Reshaping a nanobody against a DUF3788 family protein

The nanobody covers a mostly helical surface of a DUF3788 family protein from a Saprospiraceae bacterium. Here the target's C-terminal helix lies beside the end of an earlier helix, forming a largely nonpolar patch with charged residues around its rim.

Target sequence: MSEEPVISVFQDKDQMPDAQGLKIQLEDTYAYWNNIHDFVLDHYPKAVELWSFFSKKYGWGYRLKDKRRAIIYLTPYSGYFVVTMLFGPRALASVYASDIDPWIKKTLEEGKQYPEGKVLRIPVKDATWLDSIKKLIAIKLAF

Starting nanobody: DVQLVESGGGLVQPGGSLRLSCAASESIEDVPISAWYRQGPGEQRELVAVIFINGLAFYADSVKGRFTISRDNAKNMVYLLMSNLRPEDTAVYYCNRPSKDPWGQGTQVTVSS

Predicted complex (target, then binder):
Amino acid sequence: MSEEPVISVFQDKDQMPDAQGLKIQLEDTYAYWNNIHDFVLDHYPKAVELWSFFSKKYGWGYRLKDKRRAIIYLTPYSGYFVVTMLFGPRALASVYASDIDPWIKKTLEEGKQYPEGKVLRIPVKDATWLDSIKKLIAIKLAF
Amino acid sequence: DVQLVESGGGLVQPGGSLRLSCAASESIEDVPISAWYRQGPGEQRELVAVIFINGLAFYADSVKGRFTISRDNAKNMVYLLMSNLRPEDTAVYYCNRPSKDPWGQGTQVTVSS
Repeated sequence: MSEEPVISVFQDKDQMPDAQGLKIQLEDTYAYWNNIHDFVLDHYPKAVELWSFFSKKYGWGYRLKDKRRAIIYLTPYSGYFVVTMLFGPRALASVYASDIDPWIKKTLEEGKQYPEGKVLRIPVKDATWLDSIKKLIAIKLAF
Repeated sequence: DVQLVESGGGLVQPGGSLRLSCAASESIEDVPISAWYRQGPGEQRELVAVIFINGLAFYADSVKGRFTISRDNAKNMVYLLMSNLRPEDTAVYYCNRPSKDPWGQGTQVTVSS
């Protein structure tokens, strides 16, 4: 359907987010952010974390990456965050073949096709998608 | 640079079991991710199972509950134990790691009565 861009709650170019500011903004969902963060670093120690100011329009975003690509982006909002992942064609095929929630598969099917693959955005407002996100990370890291 | 050699394939009846082996030419103890893939006749290569450095594993839905991926750092081996095999599991099986080229020759698994 419509493709809404992610827009960070952190809009000040001169103030890179820190843990305290992030905790205040995410409220109860800060625990889920850390759960995902720790999952990536525990299972893929080569990952490097990075805050980037993308523009005054989009604000500060967070990613975990290696030398080749971003593994996962996290965009903080007030009271929640959005996970963004890009899946190339082979990884995407594995997502469709997996036991991942049908909502995620449908979202990917209906999403815009880019030359690099498809973008998945998942709002994290509670624990609903944590296990799915971990499976998606595992699939992406295999490619 | 590193060599990965698959073995253990063969002809097996439906319901049977096989263990595939992936021998690495270098230590695997610092390798964060290893995976098994397969390619059936006329199909795209697909992910079968993933194992992380800490031993956590993930599986394709089609093999979940029947296949087990494991690693043995002392022997520099990654294994795929396949149980309750079905004709649709017939494929060439490959082990590899993310972004590593080239792929090995794989090992053929044929499930037929």

Residues are numbered sequentially along each chain, not by an antibody scheme. All structures and all verdicts on binding come from computation rather than measurement.

The first variant, L56→F/S99→D, ranks higher than the starting design and becomes the current lead. In CDR3, serine donated or accepted a hydrogen bond at target R68, and aspartate turns that contact into a salt bridge. In CDR2, phenylalanine rests against target H43 as leucine did. Either the charge pairing or the broader aromatic surface could be responsible.

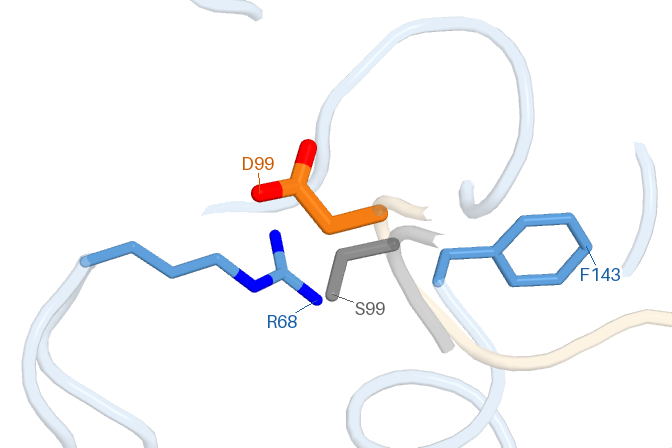
S99→D near target R68 and F143, with the old side chain in gray, the new one in orange and target residues in blue. Each close-up shows one of several predicted models, with close polar atoms joined by dashes; only those that persist from model to model count as bonds in the text.

F52→H/P98→R scores far below the current lead and is dropped. Binder F52 lay against target H43, A138 and L141, and binder P98 against target A142 and F143. The variant cannot be placed reliably, so its contacts are unknown. Polar or charged side chains plausibly suit these mostly nonpolar sites poorly, though neither substitution can be singled out.

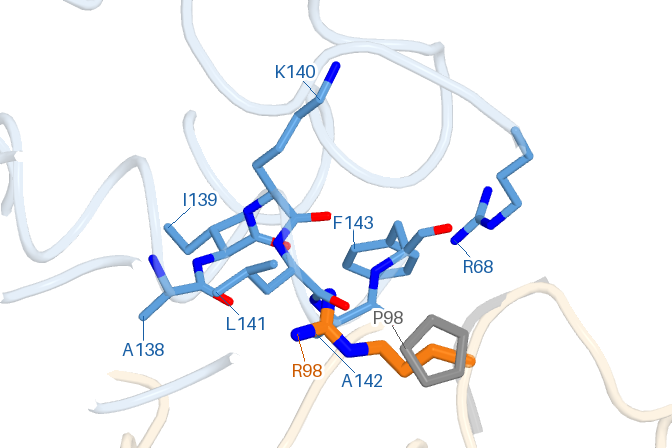
P98→R, with the variant laid onto the earlier design's pose, beside target R68 and A138 through F143.

With I33→L, predicted binding is improved, and the substitution is kept. This CDR1 residue gives up target Y44 but stays on target L141, while the backbone of binder L47 gains a hydrogen bond to target S94. Moving the side chain's branch point may let the nanobody settle more comfortably.

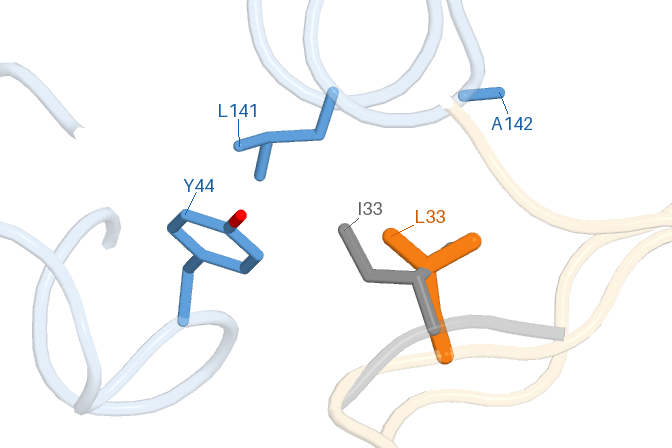
I33→L beside target Y44, L141 and A142.

N54→E gives a much poorer predicted binder and is discarded. The CDR2 asparagine made a hydrogen bond to the backbone of target D42, whereas the variant has no dependable docked arrangement. A glutamate side chain cannot donate that bond, and its charge is probably unwelcome beside the acidic D42.

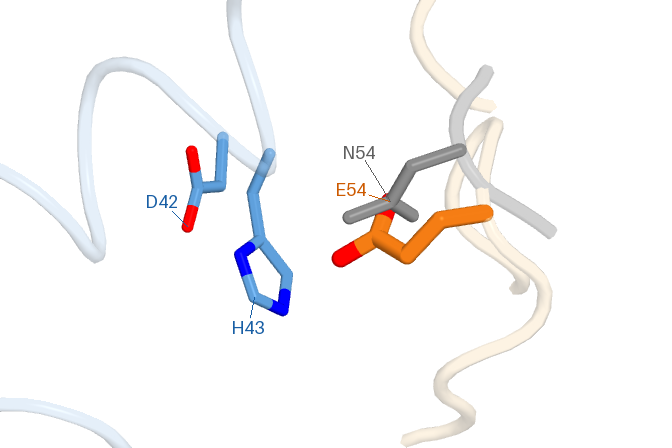
N54→E beside target D42 and H43.

F52→L/F58→V/P98→S scores above the current lead and replaces it. Binder L52 keeps target H43 and A138 and trades L141 for F39. Position 58 moves from target A138 to K135 and I139, and binder S98 only grazes the target's last two residues. The whole nanobody shifts, bringing its L33 onto target A142 and its V50 onto target A138. Smaller side chains may allow a better seating, but the credit belongs to the set.

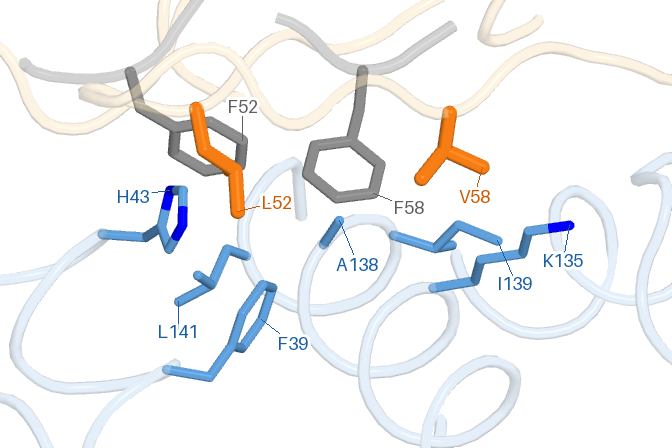
F52→L/F58→V among target F39, H43, K135, A138, I139 and L141.

I53→R ranks far higher and is carried forward. Isoleucine simply leaned on target H43 and P45. Arginine still touches H43, but also hydrogen-bonds to the backbone of target D42 and, through its own backbone, to H43. Binder N54 gains bonds to the same pair, and binder Y59 forms a backbone bond with target D99. Helix ends expose carbonyl oxygens, which probably explains why a long, positive donor suits this spot.

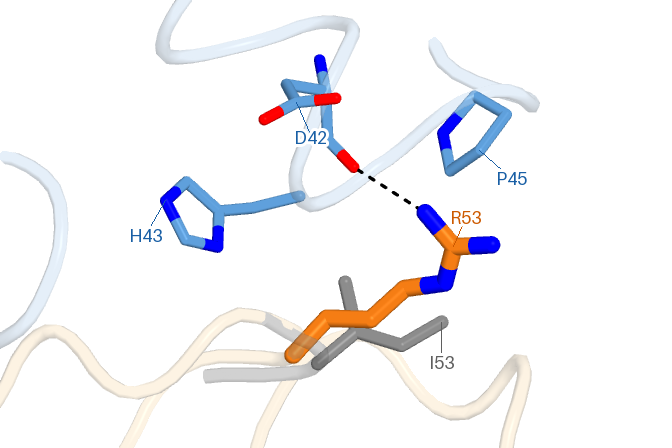
I53→R beside target D42, H43 and P45.

L52→Y is predicted to be very harmful, so leucine stays. It fitted among target F39, H43 and A138, while the tyrosine variant yields no trustworthy pose. Earlier leads accommodated phenylalanine here, so the ring alone is an incomplete explanation. The hydroxyl may be hard to bury, or the shifted interface may have less room.

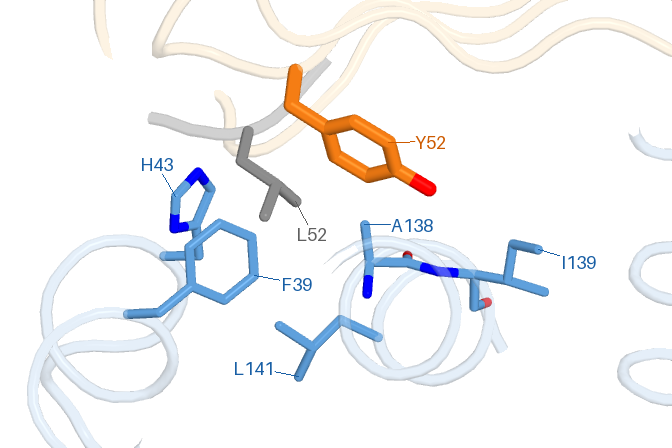
L52→Y among target F39, H43, A138, I139 and L141.

P32→V/N54→L is a better predicted binder and becomes the current lead. Valine touches target Y44 just as proline did. Leucine sacrifices a side-chain hydrogen bond to target D42, but lies against D42 and H43 and retains the backbone bond to H43. Binder R53 now bonds to the backbone of target H43, and binder S98 to target R68. Position 54 evidently need not be polar, although either substitution could supply the gain.

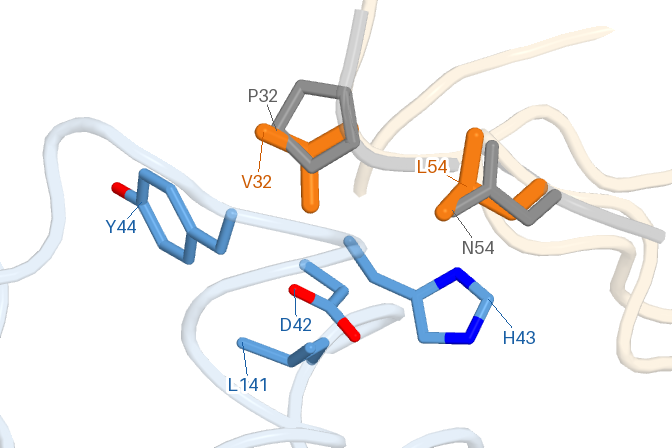
P32→V/N54→L near target D42, H43, Y44 and L141.

V31→L/S34→V leaves predicted binding essentially unchanged and is not adopted. Neither CDR1 position makes a lasting contact with the target, before or after. Binder R53 loses its bond to the backbone of target H43 at no apparent cost.

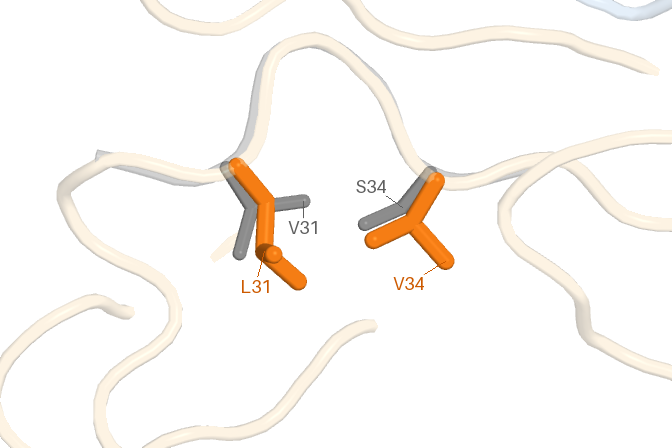
V31→L/S34→V, with no target residue close enough to be drawn.

With L52→V/Y59→T, predicted binding is sharply reduced, and the current lead stands. Valine still reaches target H43 and A138 but falls short of F39. Threonine merely brushes target S98 and D99, without tyrosine's backbone bond to the latter. An underfilled site at position 52 is a plausible cause, though the paired substitutions leave this open.

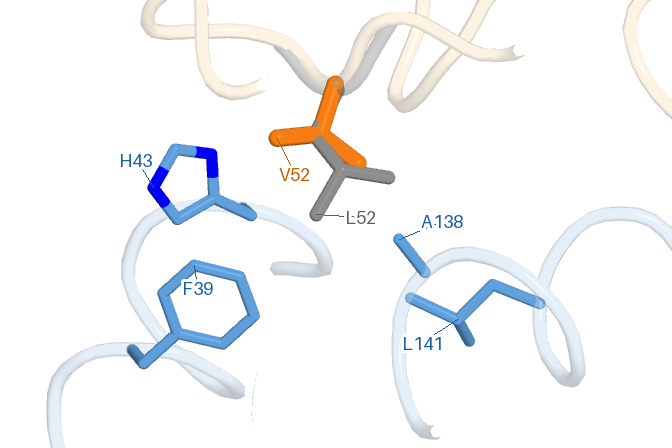
L52→V among target F39, H43, A138 and L141.

R53→N ranks far lower and is rejected. Asparagine keeps contact with target H43 but loses P45 and the bonds to the backbone of D42 and H43. Binder L54 and S98 lose hydrogen bonds too. Polarity alone seems insufficient here, which points to arginine's reach, its charge or both.

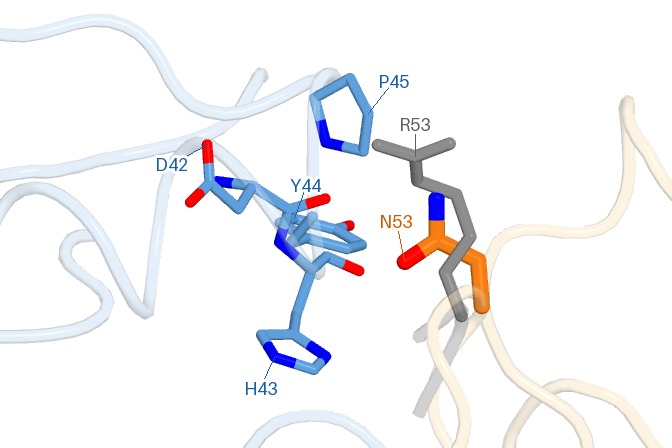
R53→N beside target D42, H43, Y44 and P45.

S98→G is predicted to be harmless but brings no gain, so serine is retained. Glycine cannot make the side-chain bond to target R68 and only skims target L141, A142 and F143. That bond appears dispensable, as does a salt bridge between binder D61 and target K105 that also disappears.

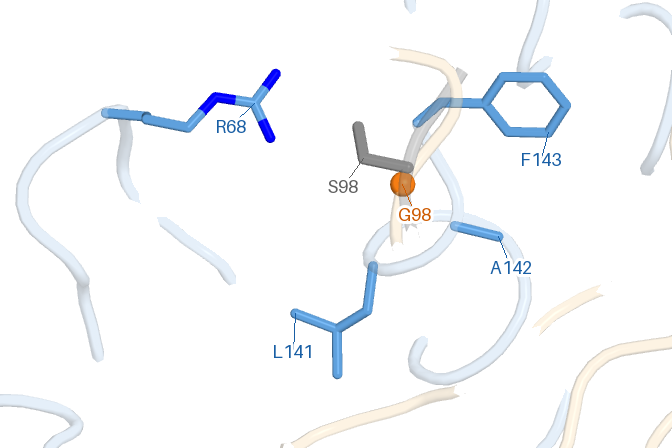
S98→G near target R68, L141, A142 and F143.

L54→H scores about level with the current lead and is set aside. Histidine preserves leucine's contacts with target D42 and H43 and adds a hydrogen bond to the D42 backbone, while binder R53 loses its bond to the H43 backbone. The position thus accepts several largely neutral side chains, supporting the idea that glutamate's problem is charge.

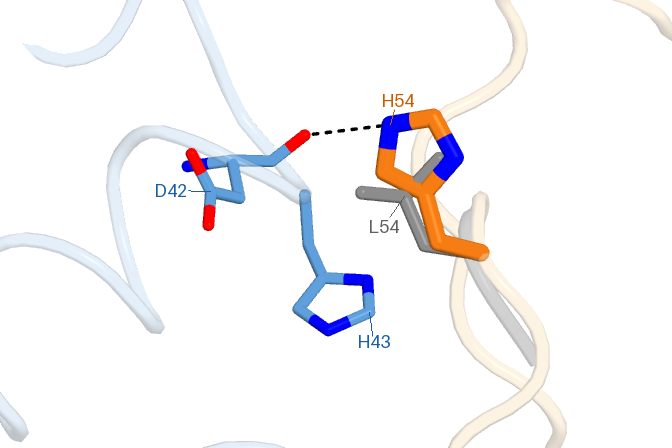
L54→H beside target D42 and H43.

V32→I/Y59→E makes no appreciable difference to the ranking and is not kept. Isoleucine takes over valine's contact with target Y44. Glutamate has no persistent target contact, so the backbone bond to target D99 is lost. Tolerance of that loss suggests that valine at 52 is the greater liability in L52→V/Y59→T, although threonine could carry its own cost.

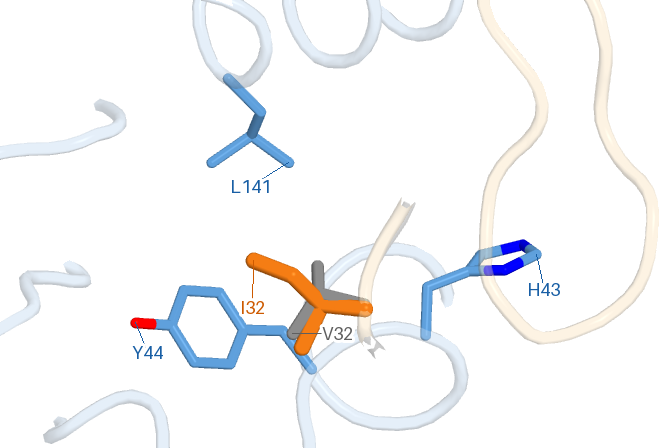
V32→I near target H43, Y44 and L141.

V50→F scores far below the current lead and is dropped. Valine sat against target A138, whereas phenylalanine leaves that contact and scarcely reaches target S94. Binder L33 comes off target L141, and binder Y37 and R45 lose their hydrogen bonds to target A142 and R90, respectively. The ring is probably too large for the space and disturbs the surrounding interface.

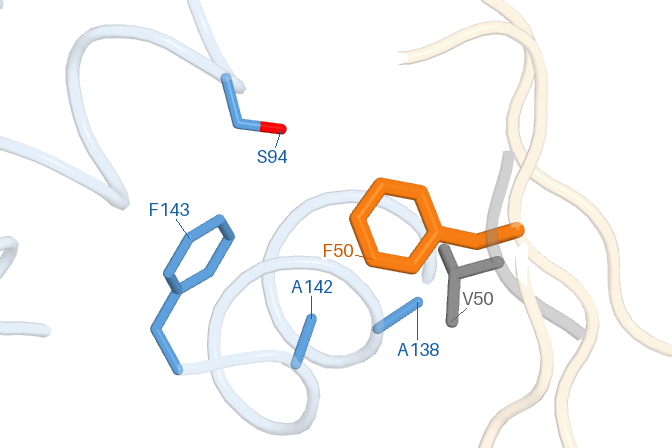
V50→F among target S94, A138, A142 and F143.

The best design overall carries P32→V/I33→L/F52→L/I53→R/N54→L/L56→F/F58→V/P98→S/S99→D. It ranks far above the starting nanobody, and its interface is predicted with confidence.

Final nanobody: DVQLVESGGGLVQPGGSLRLSCAASESIEDVVLSAWYRQGPGEQRELVAVILRLGFAVYADSVKGRFTISRDNAKNMVYLLMSNLRPEDTAVYYCNRSDKDPWGQGTQVTVSS

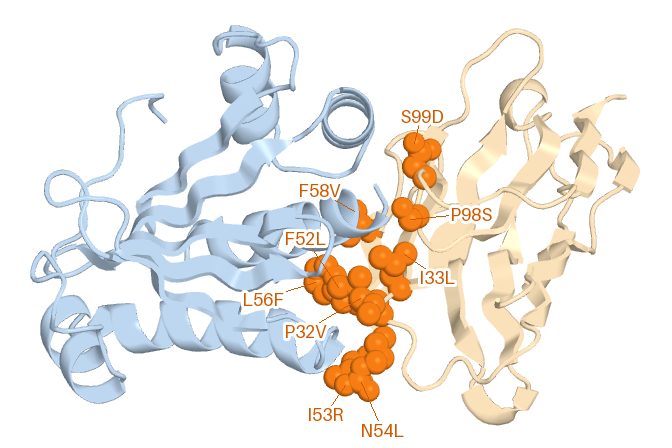
The whole final complex, with the target in pale blue, the binder in pale orange and side chains that differ from the start as orange spheres.

Against this target, the predictions favor an interface built around CDR2. The clearest preference is for arginine at binder position 53, reaching the target backbone at the helix end around D42. Beside it, they favor carefully sized nonpolar residues: valine at 50 over target A138, and leucine at 52 among target F39, H43 and A138. Binder L33, F56 and V58 extend this cover along the C-terminal helix, though only L33 is tested alone. Framework Y37 and L47 hold the target's C-terminal end, and binder D99 finishes in a salt bridge with target R90, having first paired with R68.

There is more freedom at binder positions 31, 32, 34 and 54, and either serine or glycine serves at 98. The predictions disfavor a bulky ring at 50, tyrosine and possibly an undersized residue at 52, a shorter neutral side chain at 53, and a negative charge at 54.